# Reshaping a nanobody against a staphylococcal pathogenicity island protein

On a helix of this Staphylococcus pathogenicity island protein sat a tyrosine where two nanobody loops, CDR1 and CDR3, converged. Around it lay a mix of hydrophobic, polar and charged side chains, and beyond those the site continued onto the target's strands. All structures and effects described here came from computational prediction, not experiment, and real binding may differ.

Target sequence: MNQQKLEILTLISYQLRKSVNDQYESYEHTVTENGKETTYQVNREQHLEEVMKWATQQLKNNFEIGE

Starting nanobody: EVQLVESGGGLVQPGGSLRLSCAASGFLPIYYSYIHWVRRAPGKGEELVARINAGSGTTYYADSVKGRFTISADISKNTAYLQMNSLRVEDTAVYYCARELPLGGFVPSLKHIPHWGQGTLVTVSS

In silico complex, binder last:
């Protein structure tokens, strides 16, 4: 087992479980553009959508997954 | 289980220096973390002092400490540091480290950070 791949799977698993358990009405997201951080509020649907996009991208970037 | 242990606090004269350490343990290296240093002065609320994304090296500092404090991370030791120089009496506080795992490039609110150390006291006094 590649240790880095195990770490990535562990991170994905952790964040998915945390997202199911953290049931807030709003979430604070901070993004960086051109060295500037912008903070905004999102609802739970938007938050979960970003979590799923992030998880899919981690799988794509770290594993040879066809599309 | 994630655990954070702060150390390096103590009594120091104004103008002095201290280095705080935040040793992490748990299921993932700190490379996958935002590490925050947060302080609570007597009778006051929390103040974010500094933050680092240990994987990217990106940092943030409160205006009150810019130019005096430096946050860093040593991945091989699974430890974050806060180098505090030119200390002032108003820097007296209990200093906590807090850890959050990044998700989609966003930084969590302090009120939602799940993993905190027990704190280390810094006293700046003549």
């Amino acid at each position: 087992m590649n240790q880095q791949k195990l770490e990535i799977l562990t991170l994905i698993s952790y964040q998915l479980r945390k997202s199911v358990n953290d049931q807030y009405e709003s979430y604070e997201h901070t993004v960086t553009e051109n060295g500037k951080e912008t903070t905004y509020q999102v609802n739970r649907e938007q938050h979960l959508e970003e979590v799923m996009k992030w998880a899919t991208q981690q799988l794509k970037n770290n594993f040879e997954i066809g599309e | 289980e994630v655990q954070l242990v702060e150390s390096g606090g103590g009594l120091v004269q104004p103008g002095g220096s201290l280095r705080l350490s935040c040793a992490a343990s748990g299921f993932l290296p700190i490379y996958y973390s935002y590490i925050h240093w947060v302080r609570r002065a007597p009778g006051k609320g929390e103040e974010l002092v500094a933050r680092i994304n240990a994987g990217s090296g990106t940092t943030y500092y409160a205006d009150s400490v810019k130019g005096r404090f430096t946050i860093s991370a040593d991945i091989s030791k699974n430890t974050a540091y806060l180098q505090m120089n030119s200390l002032r009496v108003e820097d007296t506080a209990v200093y906590y480290c807090a850890r959050e795992l990044p998700l989609g490039g966003f930084v969590p609110s302090l009120k939602h950070i799940p993993h905190w150390g027990q704190g280390t006291l810094v006293t700046v006094s003549s």

Residues are numbered sequentially along each chain, not by an antibody scheme. Each variant was built on, and compared with, the best design so far, called the template.

## Where the loops met helix and strand

The first variant changed the nanobody's tyrosine 32 to arginine and phenylalanine 106 to valine. In CDR1, Tyr32 had hydrogen-bonded to the target's Glu7 and rested against it and Ile8, while Phe106 in CDR3 had lain against the target's His29, Thr30 and His47. Predicted binding was reduced. The variant could not be placed reliably on the target, and the loss could not be assigned to either substitution.

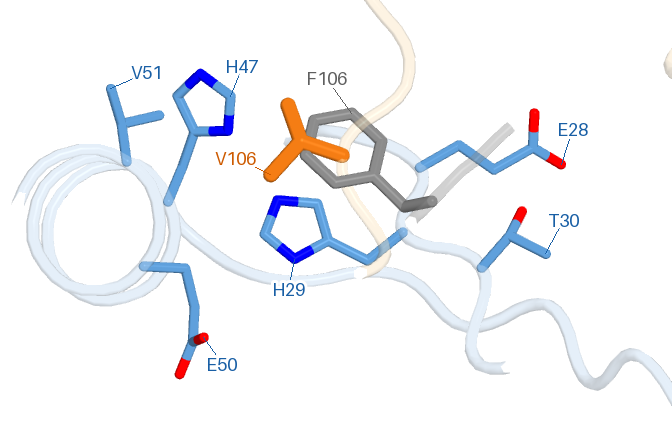
Phenylalanine 106 to valine, with the old side chain in gray, the new one in orange and target residues, including His29, Thr30 and His47, in blue. These views use one predicted model apiece and draw its polar contacts as dashes; a bond that most other predictions lack is treated as absent in the text.

Next came proline 102 to leucine, at a CDR3 position whose backbone hydrogen-bonded to the target's Gln15. The predicted effect was negative, and the starting design remained the template. Proline restricts a loop's backbone, so its removal may have loosened CDR3, but there was no dependable structure to check this against.

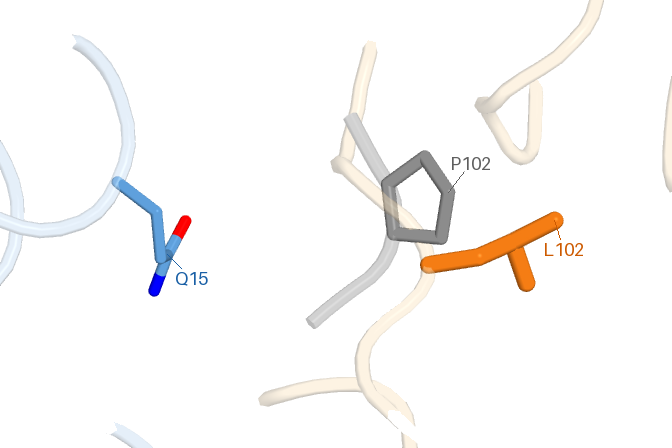
Proline 102 to leucine beside the target's Gln15.

Changing phenylalanine 106 to isoleucine replaced the ring that lay against the target's His29, Thr30 and His47. The modelled interface improved, and this variant became the template. Of those partners, Ile106 kept only His29. A smaller hydrophobic side chain may have fitted more comfortably here, although the contacts alone did not explain the gain.

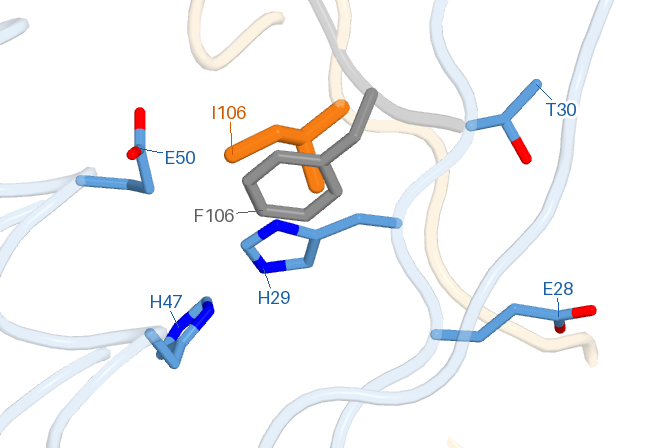
Phenylalanine 106 to isoleucine near the target's His29, Thr30, His47 and Glu50.

Tyrosine 32 to arginine was then made alone, removing the side chain that touched and hydrogen-bonded to the target's Glu7. Predicted binding fell sharply, and no trustworthy arrangement of the complex emerged. Arginine can pair with glutamate, but here a long, flexible cation was apparently a poor substitute for an aromatic ring.

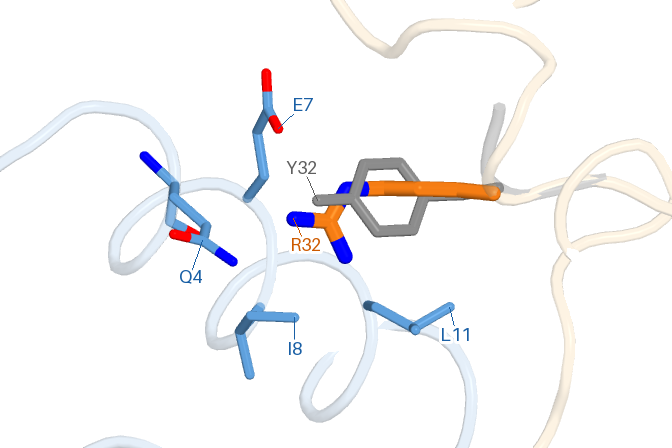
Tyrosine 32 to arginine, laid onto the template's pose, with the target's Gln4, Glu7, Ile8 and Leu11.

## The helical face from Glu7 to Lys18

In CDR3, leucine 101 to phenylalanine altered a residue that sat against the target's Leu11 and Tyr14, its backbone hydrogen-bonded to Gln15. Predicted binding improved, and Phe101 was carried forward. It kept the same contacts, while the nanobody's Ser109 gained a hydrogen bond to the target's Glu28. A flat ring probably suited the surface beside Tyr14 better than a branched chain did.

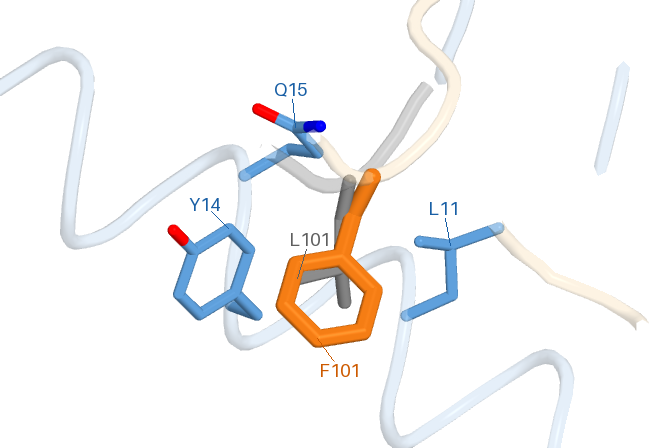
Leucine 101 to phenylalanine with the target's Leu11, Tyr14 and Gln15.

Next door, glutamate 100 to aspartate shortened a side chain that only grazed the target's Gln15 and Lys18. Predicted binding was essentially unchanged, so the template kept Glu100. Asp100 brushed Tyr14 and Lys18. Elsewhere, the nanobody's Tyr60 lost contact with the target's Glu37, and its Val107 traded a backbone hydrogen bond to the target's Thr30 for simple packing. With the charge preserved, length seemed to matter little at this peripheral position.

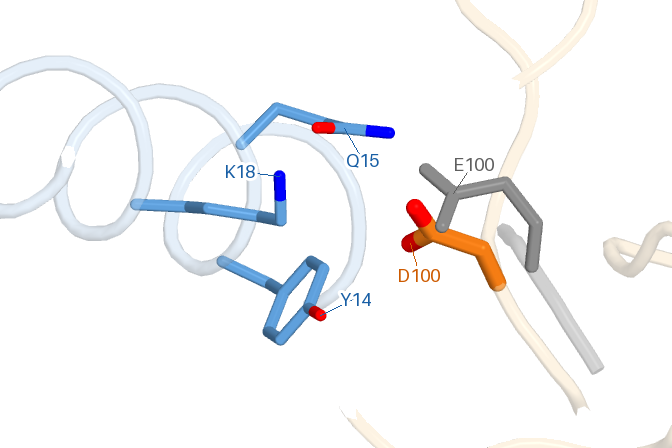
Glutamate 100 to aspartate near the target's Tyr14, Gln15 and Lys18.

With tyrosine 32 to lysine, an amine-tipped chain replaced the ring that lay against and hydrogen-bonded to the target's Glu7. The modelled interface deteriorated. Lys32 found no stable partner, and the backbone hydrogen bond from the nanobody's Val107 to the target's Thr30 disappeared. As with arginine, an opposite charge near Glu7 did not appear to make up for the ring.

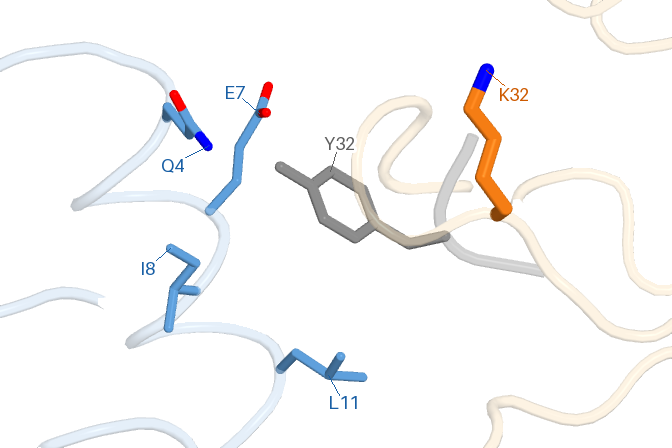
Tyrosine 32 to lysine with the target's Gln4, Glu7, Ile8 and Leu11.

Another variant combined proline 102 to leucine with glycine 105 to asparagine, both in CDR3. The Pro102 backbone had bonded to the target's Gln15, and Gly105 had lightly touched the target's Thr30 and Val31. The predicted effect was strongly positive, and both substitutions entered the template.

The contacts offered little explanation. Leu102 kept the backbone bond and Asn105 only skimmed Thr30, while the nanobody lost its Ser109 hydrogen bond to Glu28 and its Pro114 contact with Lys18. A change in the loop's preferred shape was one possibility. Leu102 alone had been unfavorable in the starting design, but positions 101 and 106 had since changed and Asn105 was never tested alone, so neither substitution could take the credit.

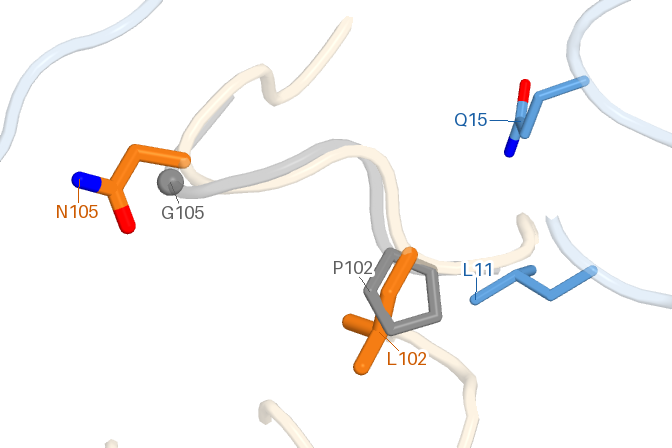
Proline 102 to leucine and glycine 105 to asparagine, with the target's Leu11 and Gln15.

## CDR1, CDR2 and the target's glutamates

Tyrosine 32 to phenylalanine removed the hydroxyl from a residue that now rested on the target's Glu7 and Leu11 and hydrogen-bonded to Glu7. The predicted effect was neutral, and Tyr32 stayed. Phe32 still leaned on Glu7 without the hydrogen bond, and the nanobody's Pro114 regained contact with the target's Lys18. This suggested that the ring mattered more than its hydroxyl.

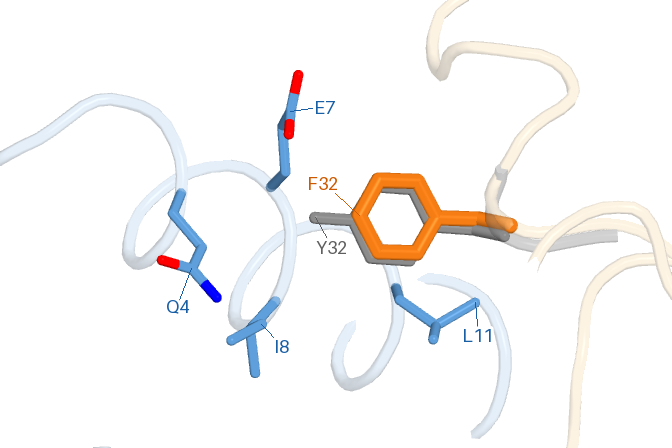
Tyrosine 32 to phenylalanine beside the target's Glu7, Ile8 and Leu11.

Tyrosine 32 to glycine took away the whole side chain that met Glu7 and Leu11. Predicted binding was greatly reduced. Gly32 made no lasting contact, although the nanobody's Tyr31 picked up a hydrogen bond to Glu7 and its Pro114 again reached Lys18. That a replacement hydrogen bond did not rescue the variant also pointed to aromatic bulk as the main contribution of position 32.

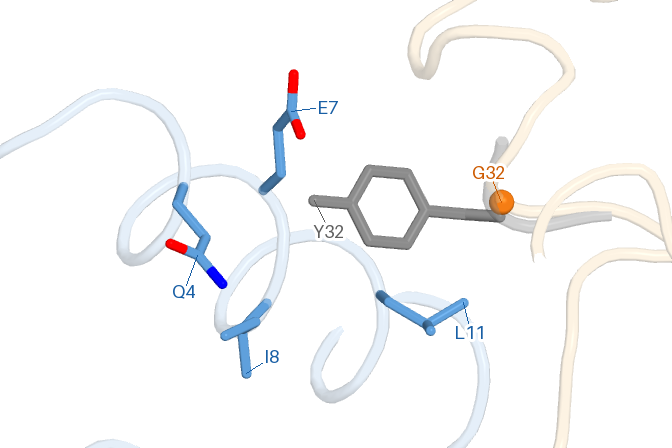
Tyrosine 32 to glycine beside the target's Glu7, Ile8 and Leu11.

Also in CDR1, leucine 28 to lysine changed a residue nestled among the target's Glu7, Thr10 and Leu11. The modelled interface deteriorated badly. Lys28 held on only to Thr10, and its neighbor Phe27 came away from the target's Tyr14. This patch probably favored a compact hydrophobic group, despite the nearby acid, because burying a charged amine is costly.

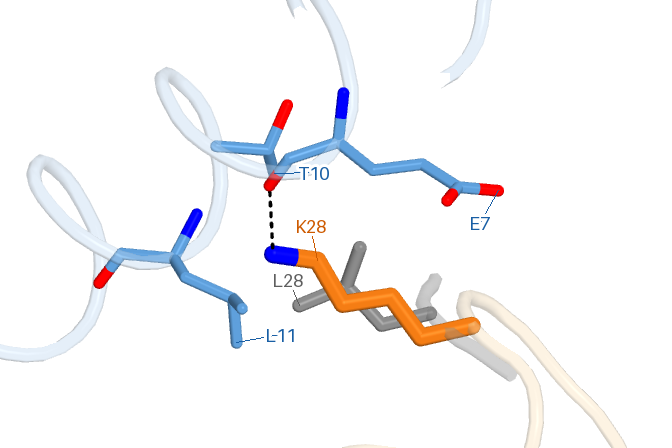
Leucine 28 to lysine with the target's Glu7, Thr10 and Leu11.

In CDR2, arginine 51 to aspartate reversed the charge of a residue that formed a salt bridge with the target's Glu37. The result was a large drop in predicted binding. Asp51 placed its negative charge close to that of Glu37, most likely turning an attraction into a repulsion.

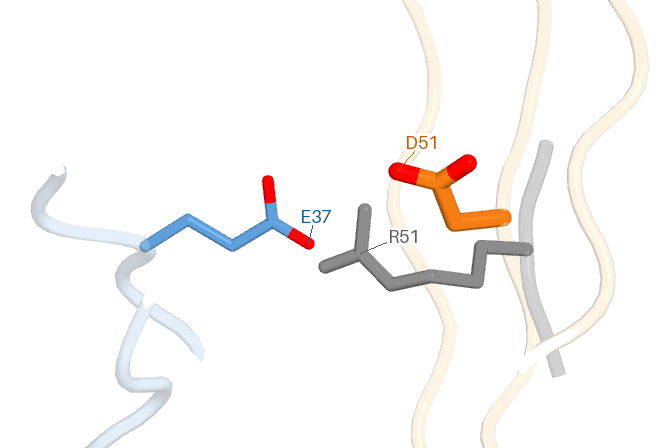
Arginine 51 to aspartate next to the target's Glu37.

## Along the strands and back across the helix

Isoleucine 106 to alanine was paired with valine 107 to threonine in CDR3. Ile106 had rested on the target's His29, while Val107 made only glancing contact with the strand from Glu28 to Thr30. Together they reduced predicted binding.

Yet Ala106 still touched His29, Thr107 formed a backbone-to-backbone hydrogen bond with Glu28 and also bonded to Thr30, and the nanobody's Asn105 paired with the Thr30 backbone. Its Pro114 returned to the target's Lys18 too. These gains did not account for the result. Lost hydrophobic bulk may have outweighed them, but the two substitutions could not be separated.

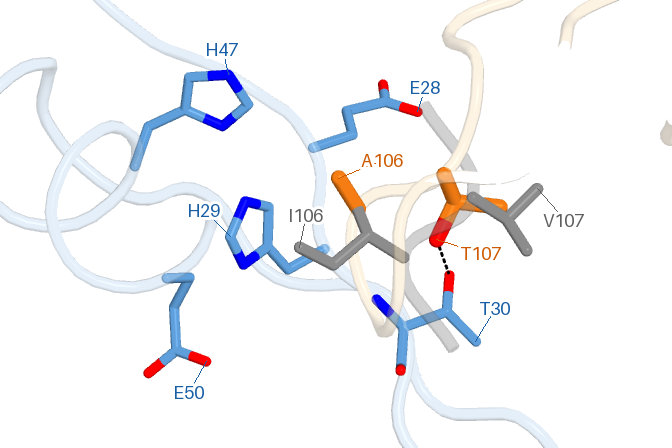
Isoleucine 106 to alanine and valine 107 to threonine, near the target's Glu28, His29 and Thr30.

Phenylalanine 101 to isoleucine replaced the ring lying against the target's Leu11 and Tyr14. Here the predicted effect was negative. Ile101 retained Tyr14 and the backbone bond to Gln15 but no longer reached Leu11. Like the original leucine, it seemed a poorer match for this surface than a flat ring.

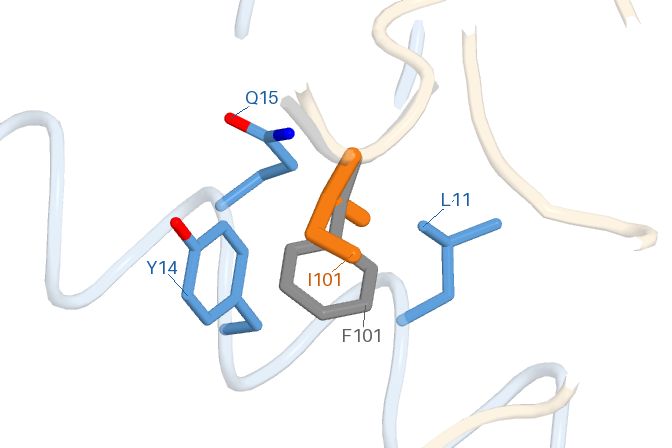
Phenylalanine 101 to isoleucine with the target's Leu11, Tyr14 and Gln15.

Farther along CDR3, histidine 112 to glutamine changed a residue that leaned on Tyr24 in a target loop. The modelled interface was neither better nor worse, and His112 was retained. Gln112 kept the Tyr24 contact and added hydrogen bonds to the target's backbone at Ser26 and Glu28. Such bonds may bring little net benefit when they simply replace bonds to water.

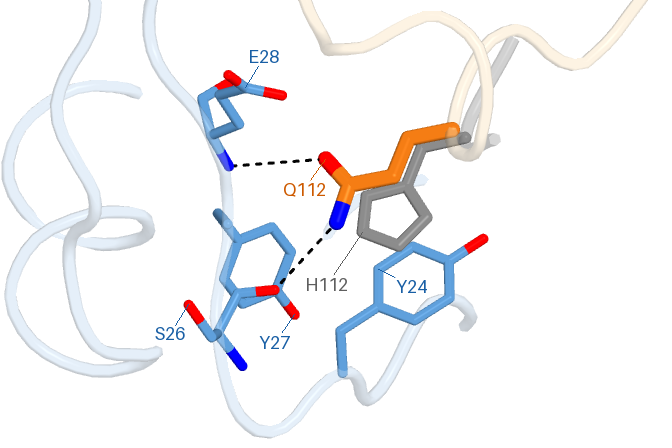
Histidine 112 to glutamine among the target's Tyr24, Ser26, Tyr27 and Glu28.

Leucine 28 to isoleucine moved a branch point in the CDR1 side chain that met the target's Glu7, Thr10 and Leu11. Predicted binding declined. Ile28 kept Thr10 and Leu11 but lost Glu7, and the nanobody's Phe27 shifted from the target's Tyr14 to Leu6 and Glu7. Since the two isomers are similarly hydrophobic, shape was the likely cause.

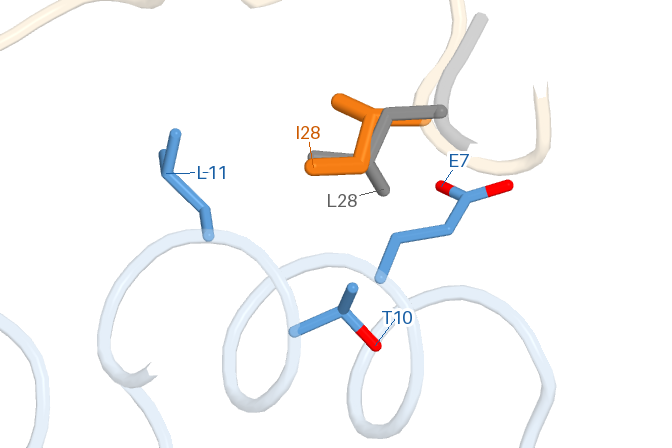
Leucine 28 to isoleucine with the target's Glu7, Thr10 and Leu11.

In CDR3, proline 108 to leucine altered a residue that scarcely reached the target's Glu28. The predicted effect was positive, making this variant the template. Leu108 lightly touched a wider patch of the target, comprising Lys18, Tyr27, Glu28, His29 and His47. It may have filled space between the helices and strands or let the loop relax, though such faint contacts left the reason uncertain.

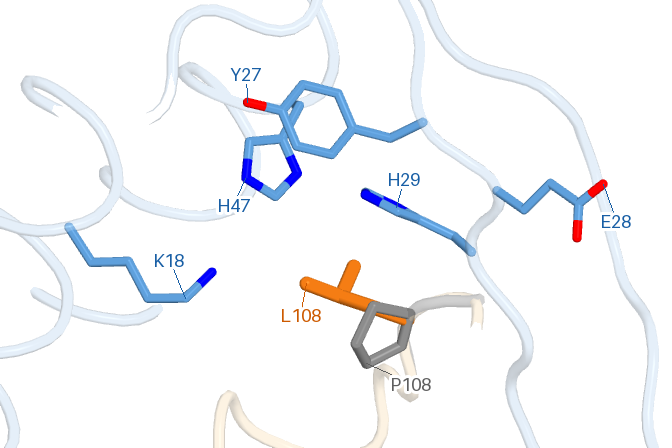
Proline 108 to leucine near the target's Lys18, Tyr27, Glu28, His29 and His47.

Leucine 28 to histidine was tested together with leucine 108 to arginine. Leu28 had sat among the target's Glu7, Thr10 and Leu11, and Leu108 had skimmed the patch around Lys18 and Tyr27. The modelled interface deteriorated severely.

His28 kept leucine's partners and hydrogen-bonded to the Glu7 backbone, but the nanobody's Phe27 again left Tyr14 for the target's Leu6 and Glu7. Arg108 bonded to the target's Gln15 while pressing against the likewise positive Lys18. Either the displaced ring or the charge repulsion could have been responsible, or both.

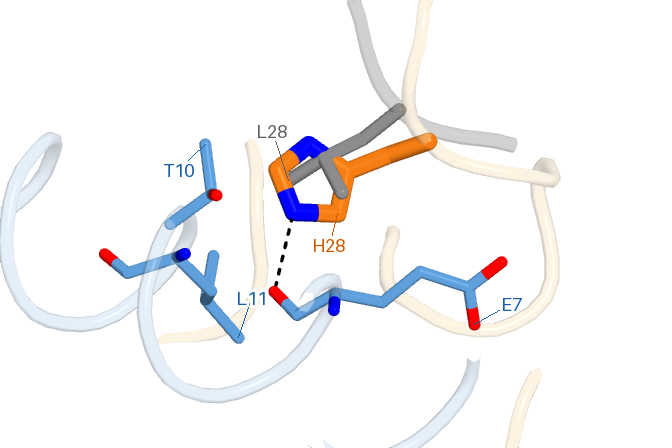
Leucine 28 to histidine with the target's Glu7, Thr10 and Leu11.

Phenylalanine 101 to histidine put a smaller, more polar ring in place of the one against the target's Leu11 and Tyr14. Predicted binding stayed about the same, and the template kept Phe101. His101 preserved the Tyr14 contact and the backbone bond to Gln15 but lost Leu11. Isoleucine had shown the same pattern and fared worse, so a flat ring beside Tyr14 probably mattered more than reaching Leu11.

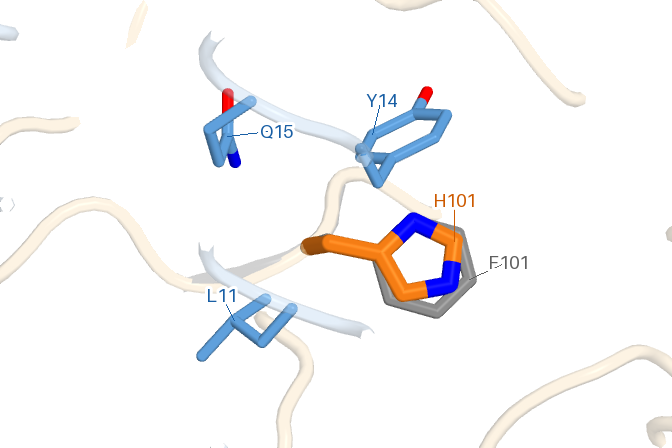
Phenylalanine 101 to histidine with the target's Leu11, Tyr14 and Gln15.

## The interface as a whole

The best design carried five substitutions, all in CDR3: leucine 101 to phenylalanine, proline 102 to leucine, glycine 105 to asparagine, phenylalanine 106 to isoleucine and proline 108 to leucine. Its predicted binding was greatly improved over the start, and its interface was modelled with confidence.

Final nanobody: EVQLVESGGGLVQPGGSLRLSCAASGFLPIYYSYIHWVRRAPGKGEELVARINAGSGTTYYADSVKGRFTISADISKNTAYLQMNSLRVEDTAVYYCAREFLLGNIVLSLKHIPHWGQGTLVTVSS

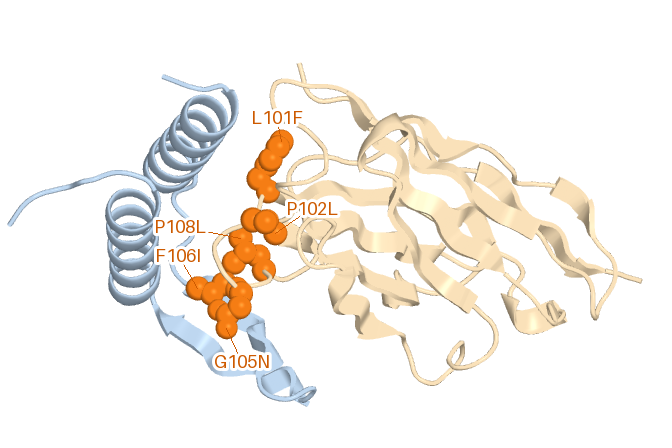
The whole final complex, with the target in pale blue, the nanobody in pale orange and the side chains that differ from the start as orange spheres.

Against the target helix bearing Glu7, Leu11 and Tyr14, the predictions favored uncharged side chains of particular shapes. These were leucine at nanobody position 28, tyrosine or phenylalanine at 32, and phenylalanine or histidine at 101. Every variant that replaced Leu28 also drew the nanobody's Phe27 off Tyr14. In the final model, the backbone at 101 and 102 bonded to the target's Gln15, and Leu103, which was never varied, lay against the target's Gln15, Val51 and Trp54.

Elsewhere, the predictions favored a positive Arg51 opposite the target's Glu37, isoleucine at 106 beside the target's His29, leucine at 108, and Leu102 together with Asn105. Positions 100 and 112 tolerated the polar replacements tried. The models argued against lysine or isoleucine at 28, a positive charge or glycine at 32, an acid at 51 and, less certainly, arginine at 108 beside the target's Lys18. Extra hydrogen bonds were no guarantee of better predicted binding, which seemed to depend more on how well each side chain's shape and charge suited its patch of the target.